Substitutions in a minibinder against 7-cyano-7-deazaguanine reductase

The target was NADPH-dependent 7-cyano-7-deazaguanine reductase from Chlorobium luteolum.

Target sequence: MKQEILEVFDNTYPDRDYTIEIVNPEFTSVCPKTGLPDFGTITVSYIPDKTCIELKSLKYYFLEFRNAGIFYENVTNRILDDLVAVSSPRSMTVRTEWKARGGITETVTVSHNASA

Starting binder: SPLKREIADKLKALGEKVFNGEIDAEQYERGAGEIERLLGNYSPDDDFVLYTRYFLSDLRFFVREDHSPAMARKFKELFYRWIATLYEIYVNQ

This is the structural model for those sequences.
Amino acid sequence: MKQEILEVFDNTYPDRDYTIEIVNPEFTSVCPKTGLPDFGTITVSYIPDKTCIELKSLKYYFLEFRNAGIFYENVTNRILDDLVAVSSPRSMTVRTEWKARGGITETVTVSHNASA
Amino acid sequence: SPLKREIADKLKALGEKVFNGEIDAEQYERGAGEIERLLGNYSPDDDFVLYTRYFLSDLRFFVREDHSPAMARKFKELFYRWIATLYEIYVNQ
């Protein structure tokens, strides 16, 4: 089922591959174990097919996670799945980088390539 | 900390004025500037500072953009959840 918040618009240059990179440096979710906020930077890099992701709706989409108790790995995969579902890109990579806790940092990367 | 409570109280009051339609973008920036000045008492990497600044950024987005009534209601709902979290984790501890 598609995410109702996310919107797309027509790609007017479908005959060439080009990469769109979107960075949200102000992402917050909640650690499900501690209940404390986690702070992250999310990078979405994709090659559009028929549609592009509309940025205002994407801002609303990210805000839905601010109070969500979700592990880093799960939020990264969820974002990929949701964005792929609404935009059907030729390829997409979602990378999340998380502020250190106890001196440990984590980066999660997940990718999708459309079937030929 | 009494300073963290003062900051949180000001942020809550500012957000309420925004959602009640009581202030414009210029008045918002004056209120946000006062909060930013108080945040200057902490390291910019402090979690309380980051959380508060992201709220200010979200309120600025709300004030400066057009939003459907449904999205405006969603924003207000999210704000109150965020402010409750701010108090629980950073102020009431």

No affinity measurements stand behind these comparisons; the structures and outcomes are all predictions.

1. The first design carried F55E/F61D/W82H. In binder helix 3, F55 had grazed target R66 and F61 had rested on target K56, K59 and Y60; in helix 4, W82 had covered target L63 and R66. The substitutions were predicted to make the binder more potent than the start, and this design became the incumbent. E55 and D61 formed salt bridges with target R66 and K59, respectively, while H82 kept the old packing and added a hydrogen bond to the backbone of target L63. These polar pairings may have helped, but no single substitution could be credited.

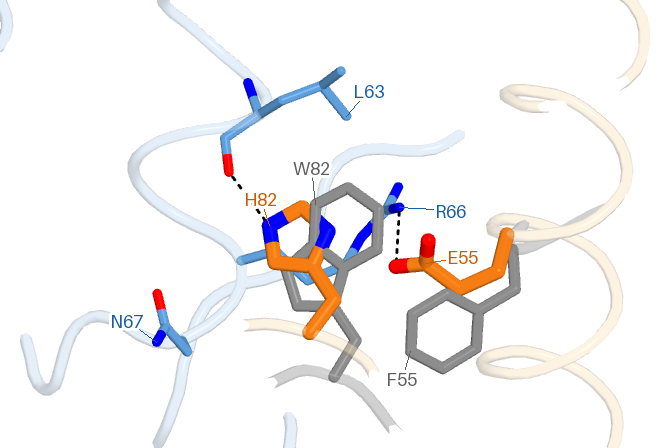
W82H and F55E near target L63, R66 and N67, with old side chains in gray, new ones in orange and target residues in blue. Dashes in these pictures mark polar contacts in a single prediction; the text counts only contacts that most of the models share.

2. H82W restored tryptophan where histidine had touched target L63 and R66. Predicted recognition of the target was poorer than in the incumbent. W82 kept both contacts but exchanged the hydrogen bond to the target L63 backbone for one to target N67. The smaller ring probably fitted this helix end better.

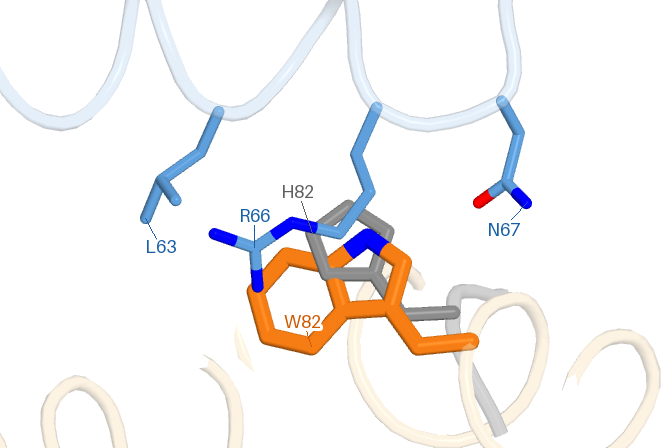
H82W beside target L63, R66 and N67.

3. L50I/E55V/R81Q altered two helices. L50 had lain against target F39 and K99, E55 had paired with target R66, and R81, in helix 4, had engaged target E64 and N67. The modelled complex appeared less stable than the incumbent's. I50 retained its neighbours and Q81 still hydrogen-bonded to target N67, but the salt bridges to target R66 and E64 were gone, a plausible source of the decline.

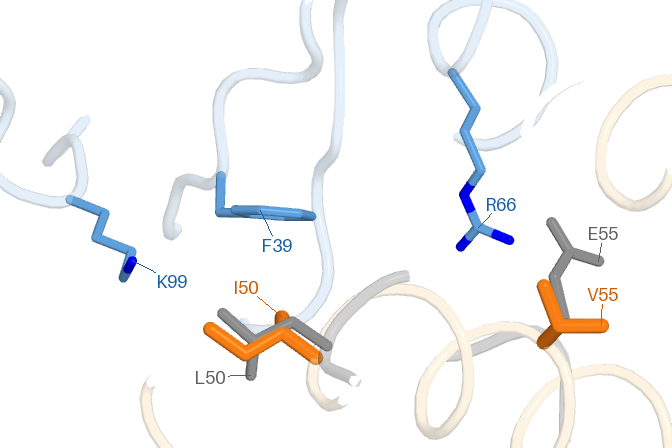
L50I and E55V with target F39, R66 and K99.

4. In E55Y/H67D/K74Q, the replaced E55 had bridged to target R66, loop residue H67 had brushed target K56, and K74, in helix 4, had contacted target I5 and E64. The binder was predicted to be far less potent than the incumbent. Y55 leaned on target R66, Q74 hydrogen-bonded to target E64, and D67 bonded to target K56 and Y60. These contacts apparently could not offset the losses, which included the charge pair at binder position 55 and the hydrogen bond from binder H82.

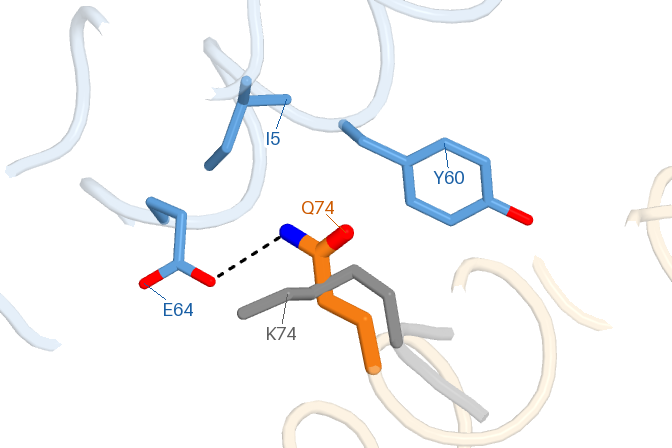
K74Q with target I5, Y60 and E64.

5. P44E/D58Y/P69E replaced two prolines without lasting target contacts, along with D58 of helix 3, which had touched target L63 and paired with target R66 while lying near the like-charged target E26. Computed recognition fell below the incumbent's. Y58 hydrogen-bonded to the target E26 backbone, and neither glutamate found a steady partner. Losing the salt bridge may have outweighed relief of the repulsion, although removing prolines could also have loosened the binder.

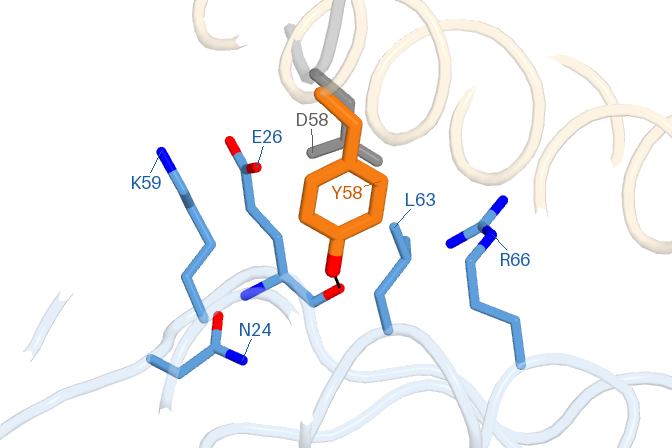
D58Y among target N24, E26, K59, L63 and R66.

6. L50I/E55V/F62L lay entirely in helix 3, where L50 had met target F39 and K99, E55 had paired with target R66, and F62 had scarcely reached target Y60. The complex was predicted to be far less stable than the incumbent's, and no reliable binding arrangement emerged. The milder decline of design 3, which shared two substitutions, hinted that F62 supported the binder's fold, but F62L was not tested alone.

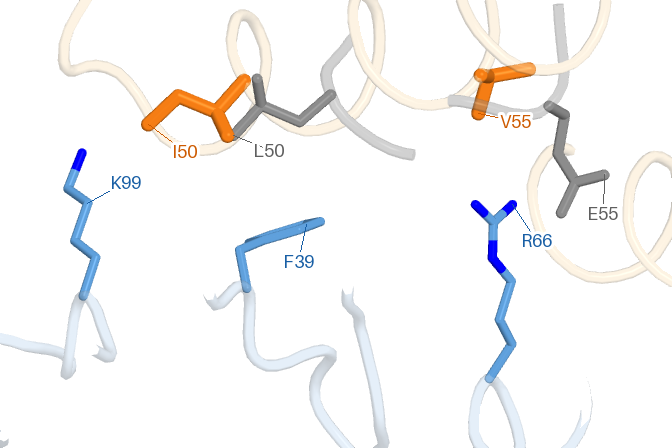
L50I and E55V shown with target F39, R66 and K99.

7. D61E/K74D/T85H changed the binder's salt-bridge partners for target K59 and E64, plus a helix 4 threonine that had rested on target N67. Expected potency was far below the incumbent's. The binder could not be placed with confidence, so contacts offered no explanation. Repulsion between D74 and target E64 was one possibility.

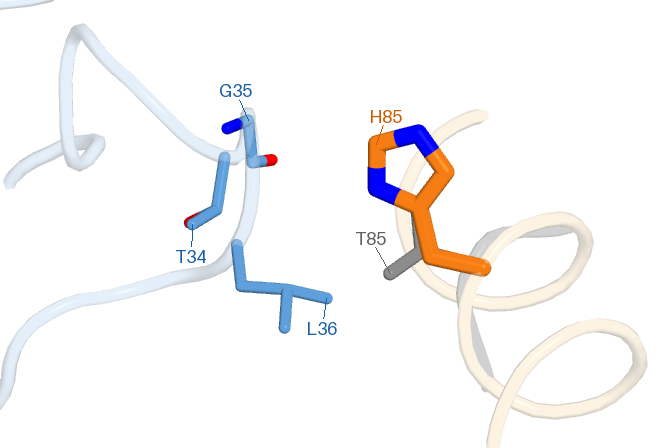
T85H near target T34, G35 and L36, with the old binder laid onto the new pose.

8. E55K/F62M/F75V replaced the glutamate paired with target R66, a phenylalanine skimming target Y60, and F75 of helix 4, seated on target Y60 and L63. Recognition was predicted to be poorer than in the incumbent. K55 put a positive charge beside target R66, M62 made no persistent contact, and V75 reached only target L63. Both repulsion and thinner hydrophobic packing could have contributed.

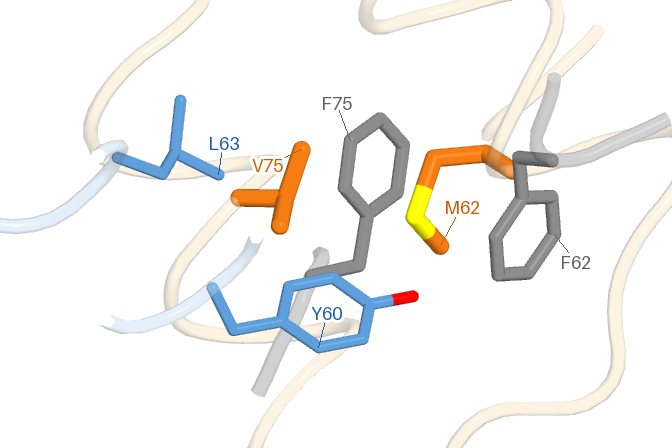
F75V and F62M with target Y60 and L63.

9. I89A shortened a side chain near the end of helix 4 that had touched target P37. The modelled complex appeared more stable than the incumbent's, and the substitution was carried forward. A89 still touched target P37, and no contacts were gained. A methyl group perhaps let the helix settle more comfortably against this target loop.

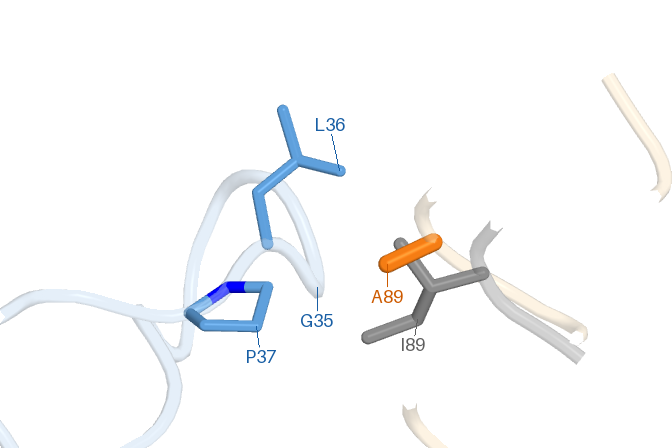
I89A beside target G35, L36 and P37.

10. K74L removed the lysine that had formed a salt bridge with target E64. The binder was predicted to be about as potent as the incumbent, which was retained. L74 instead lay against target I5 and Y60, suggesting that hydrophobic contact could stand in for this charge pair.

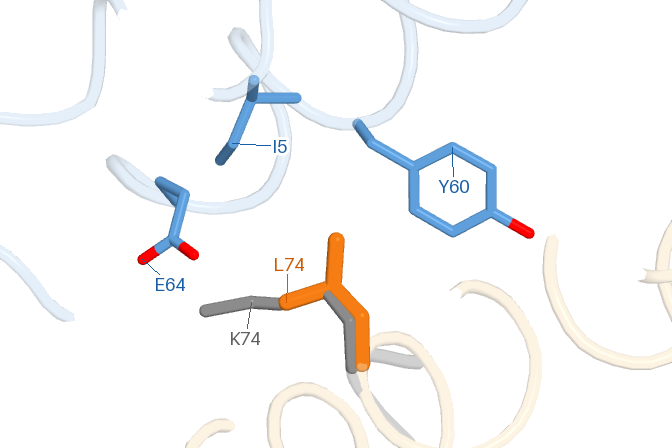
K74L with target I5, Y60 and E64.

11. Before D45E/D61W/H82W, loop residue D45 had bonded to target K99, D61 had paired with target K59, and H82 had contacted target L63, R66 and N67. Computed recognition roughly equalled that of the incumbent, which stayed in place. E45 kept a backbone hydrogen bond but lost the salt bridge, W61 spread over target K56, K59 and Y60, and W82 lacked histidine's hydrogen bond. Since H82W alone had been unfavourable, a gain elsewhere may have cancelled its cost.

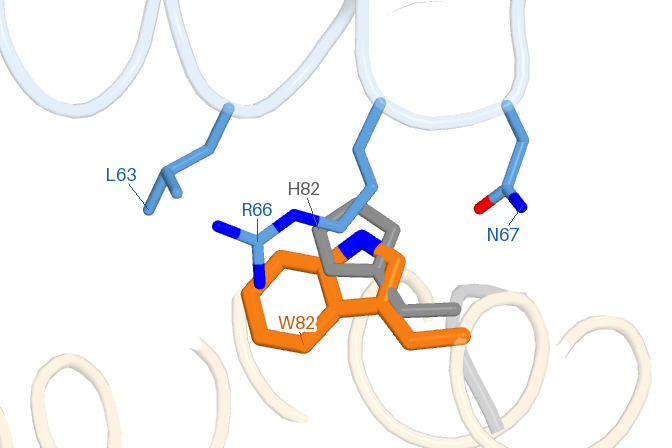
H82W against target L63, R66 and N67.

12. D61W alone replaced the aspartate paired with target K59. The complex was predicted to be more stable than the incumbent's, and this design took its place. W61 covered target K56, K59 and Y60, while binder D58 picked up the salt bridge to target K59. The broad indole probably suited the tyrosine ring and the hydrocarbon stems of the lysines. Thus D61, although part of an earlier improvement, had not been the best choice for its position.

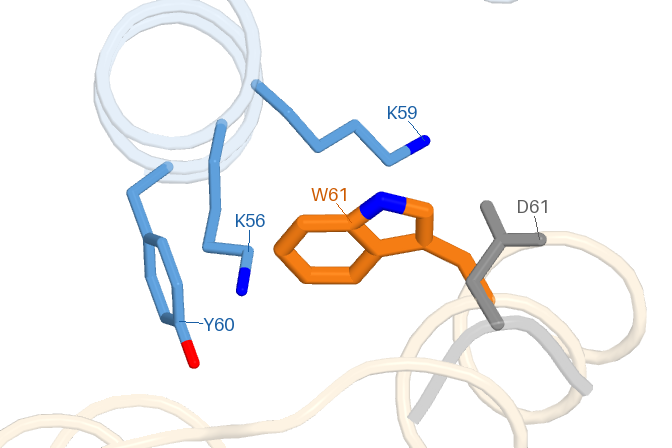
D61W with target K56, K59 and Y60.

13. Y54W enlarged a helix 3 residue that had touched target E26, T28 and F39 and hydrogen-bonded to the target P25 backbone. Predicted potency dropped relative to the incumbent. W54 contacted target P25, E26, F27 and F39, and its backbone bonded to target R66, but the hydrogen bond to target P25 disappeared. Tyrosine's shape and hydroxyl seemed to matter more than added bulk.

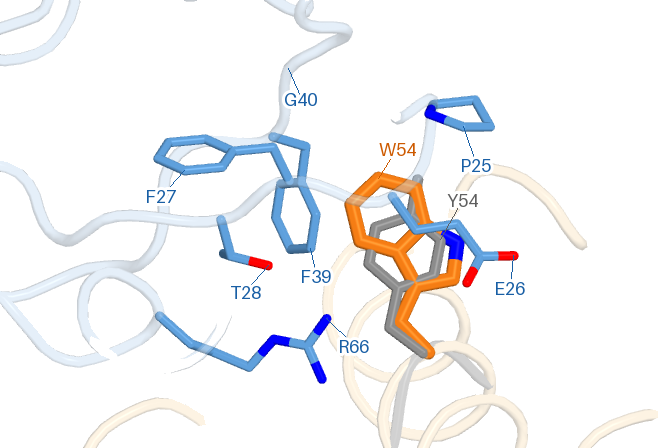
Y54W among target P25, E26, F27, T28, F39 and R66.

14. S57N/D58W/L78F enlarged three side chains. S57 had hydrogen-bonded to target E26, D58 had bridged target K59 and R66, and L78, in helix 4, had rested on target L63 and E64. Modelled recognition was far poorer than in the incumbent. N57 and F78 kept the same partners, whereas W58 gave up both salt bridges for contact with target L63. That loss was a likely contributor, consistent with design 5, though crowding could not be excluded.

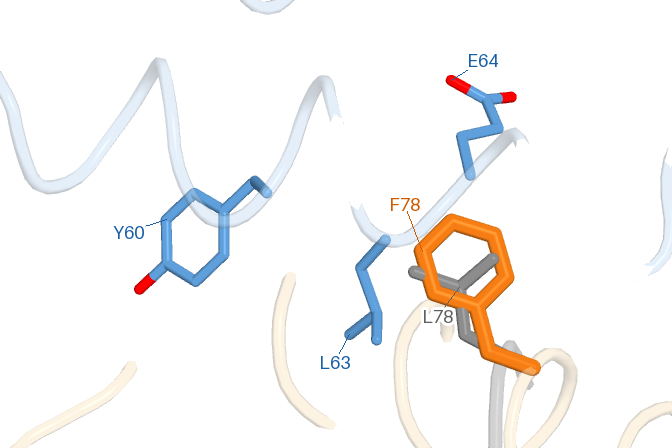
L78F beside target Y60, L63 and E64.

15. D46Y changed a loop residue in only glancing contact with target K99. The computed complex appeared less stable than the incumbent's. Y46 was equally peripheral, and the contacts did not explain the result.

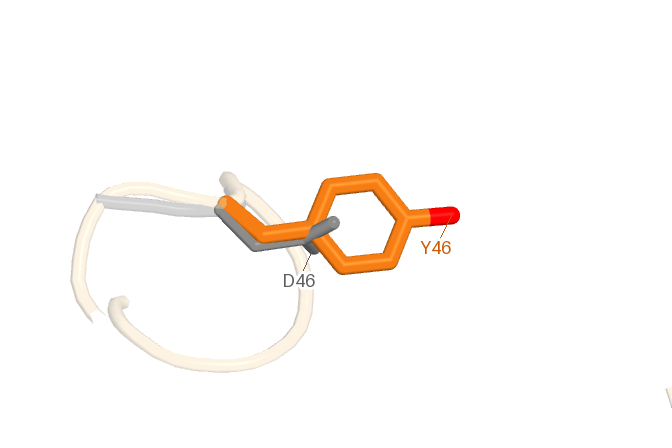
D46Y, with no target residue close enough to be drawn.

16. A89M lengthened the alanine facing target P37. It was predicted to render the binder far less potent than the incumbent. M89 reached target V30 as well, but binder Y54 lost its hydrogen bond and binder H67 its packing against target Y60. With alanine also preferred to isoleucine, bulk here seemed to disturb the seating of the wider interface.

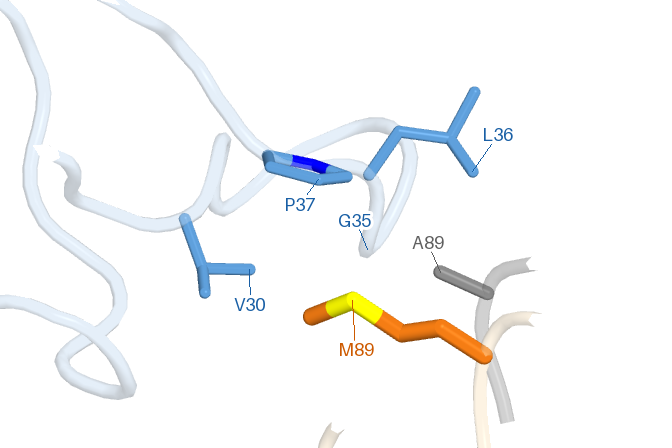
A89M with target V30, G35, L36 and P37.

17. L50Y replaced the leucine lying against target F39 and K99. Predicted recognition was far poorer than in the incumbent. No trustworthy model of the complex resulted, so the idea that tyrosine was too large or polar for this site remained a conjecture.

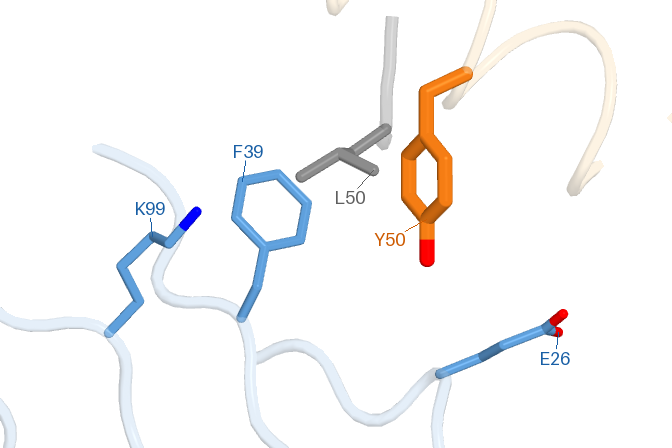
L50Y shown with target E26, F39 and K99.

18. H82W was tried with W61 and A89 in place, where histidine had contacted target L63, R66 and N67. The modelled complex appeared slightly less stable than the incumbent's. W82 lost target N67 and the hydrogen bond to the target L63 backbone, and binder E55 lost its salt bridge. As in design 2, histidine seemed the better fit.

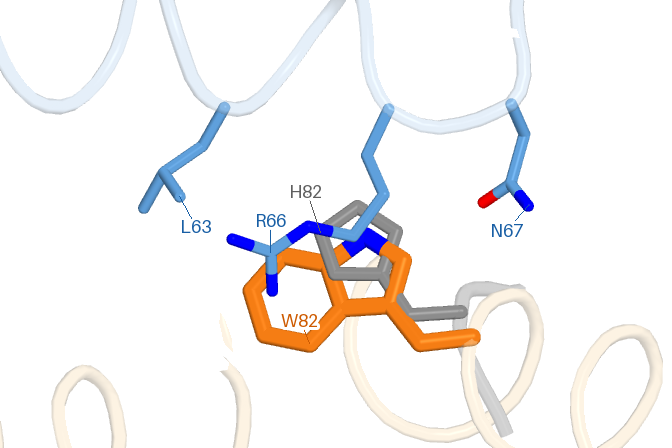
H82W next to target L63, R66 and N67.

The best design overall was design 12, which carried F55E/F61W/W82H/I89A relative to the start. It was predicted to bind far better than the starting binder, with a confidently modelled interface.

Final binder: SPLKREIADKLKALGEKVFNGEIDAEQYERGAGEIERLLGNYSPDDDFVLYTRYELSDLRWFVREDHSPAMARKFKELFYRHIATLYEAYVNQ

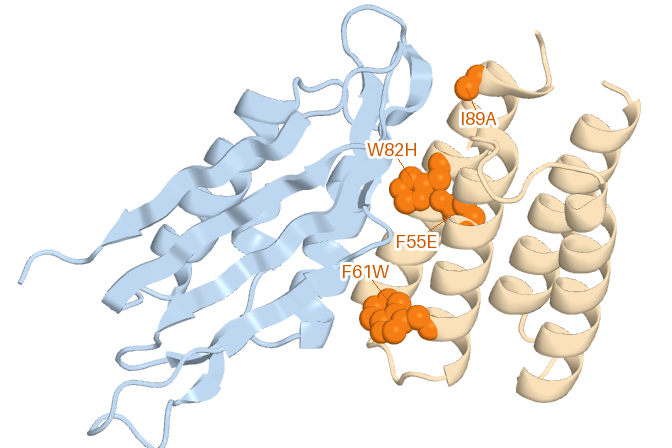
The whole final complex, with the target in pale blue, the binder in pale orange and side chains that differ from the start as orange spheres.

The predictions favoured an interface carried by binder helices 3 and 4. Single substitutions gave the clearest preferences: a broad aromatic at binder position 61 over target K56, K59 and Y60, histidine at 82 by the target L63 backbone, and a small residue at 89 against target P37. They also supported keeping binder L50 and Y54 beside target F39, and D46 in the binder's loop.

Combined substitutions suggested, less firmly, acidic residues at binder positions 55 and 58 facing target R66 and K59, with hydrophobic F75 and L78 of the binder over target L63. Binder position 74 accepted either lysine or leucine. The predictions argued against extra bulk at binder positions 50, 54, 82 and 89 and, more tentatively, against charge reversal at 55 or 74.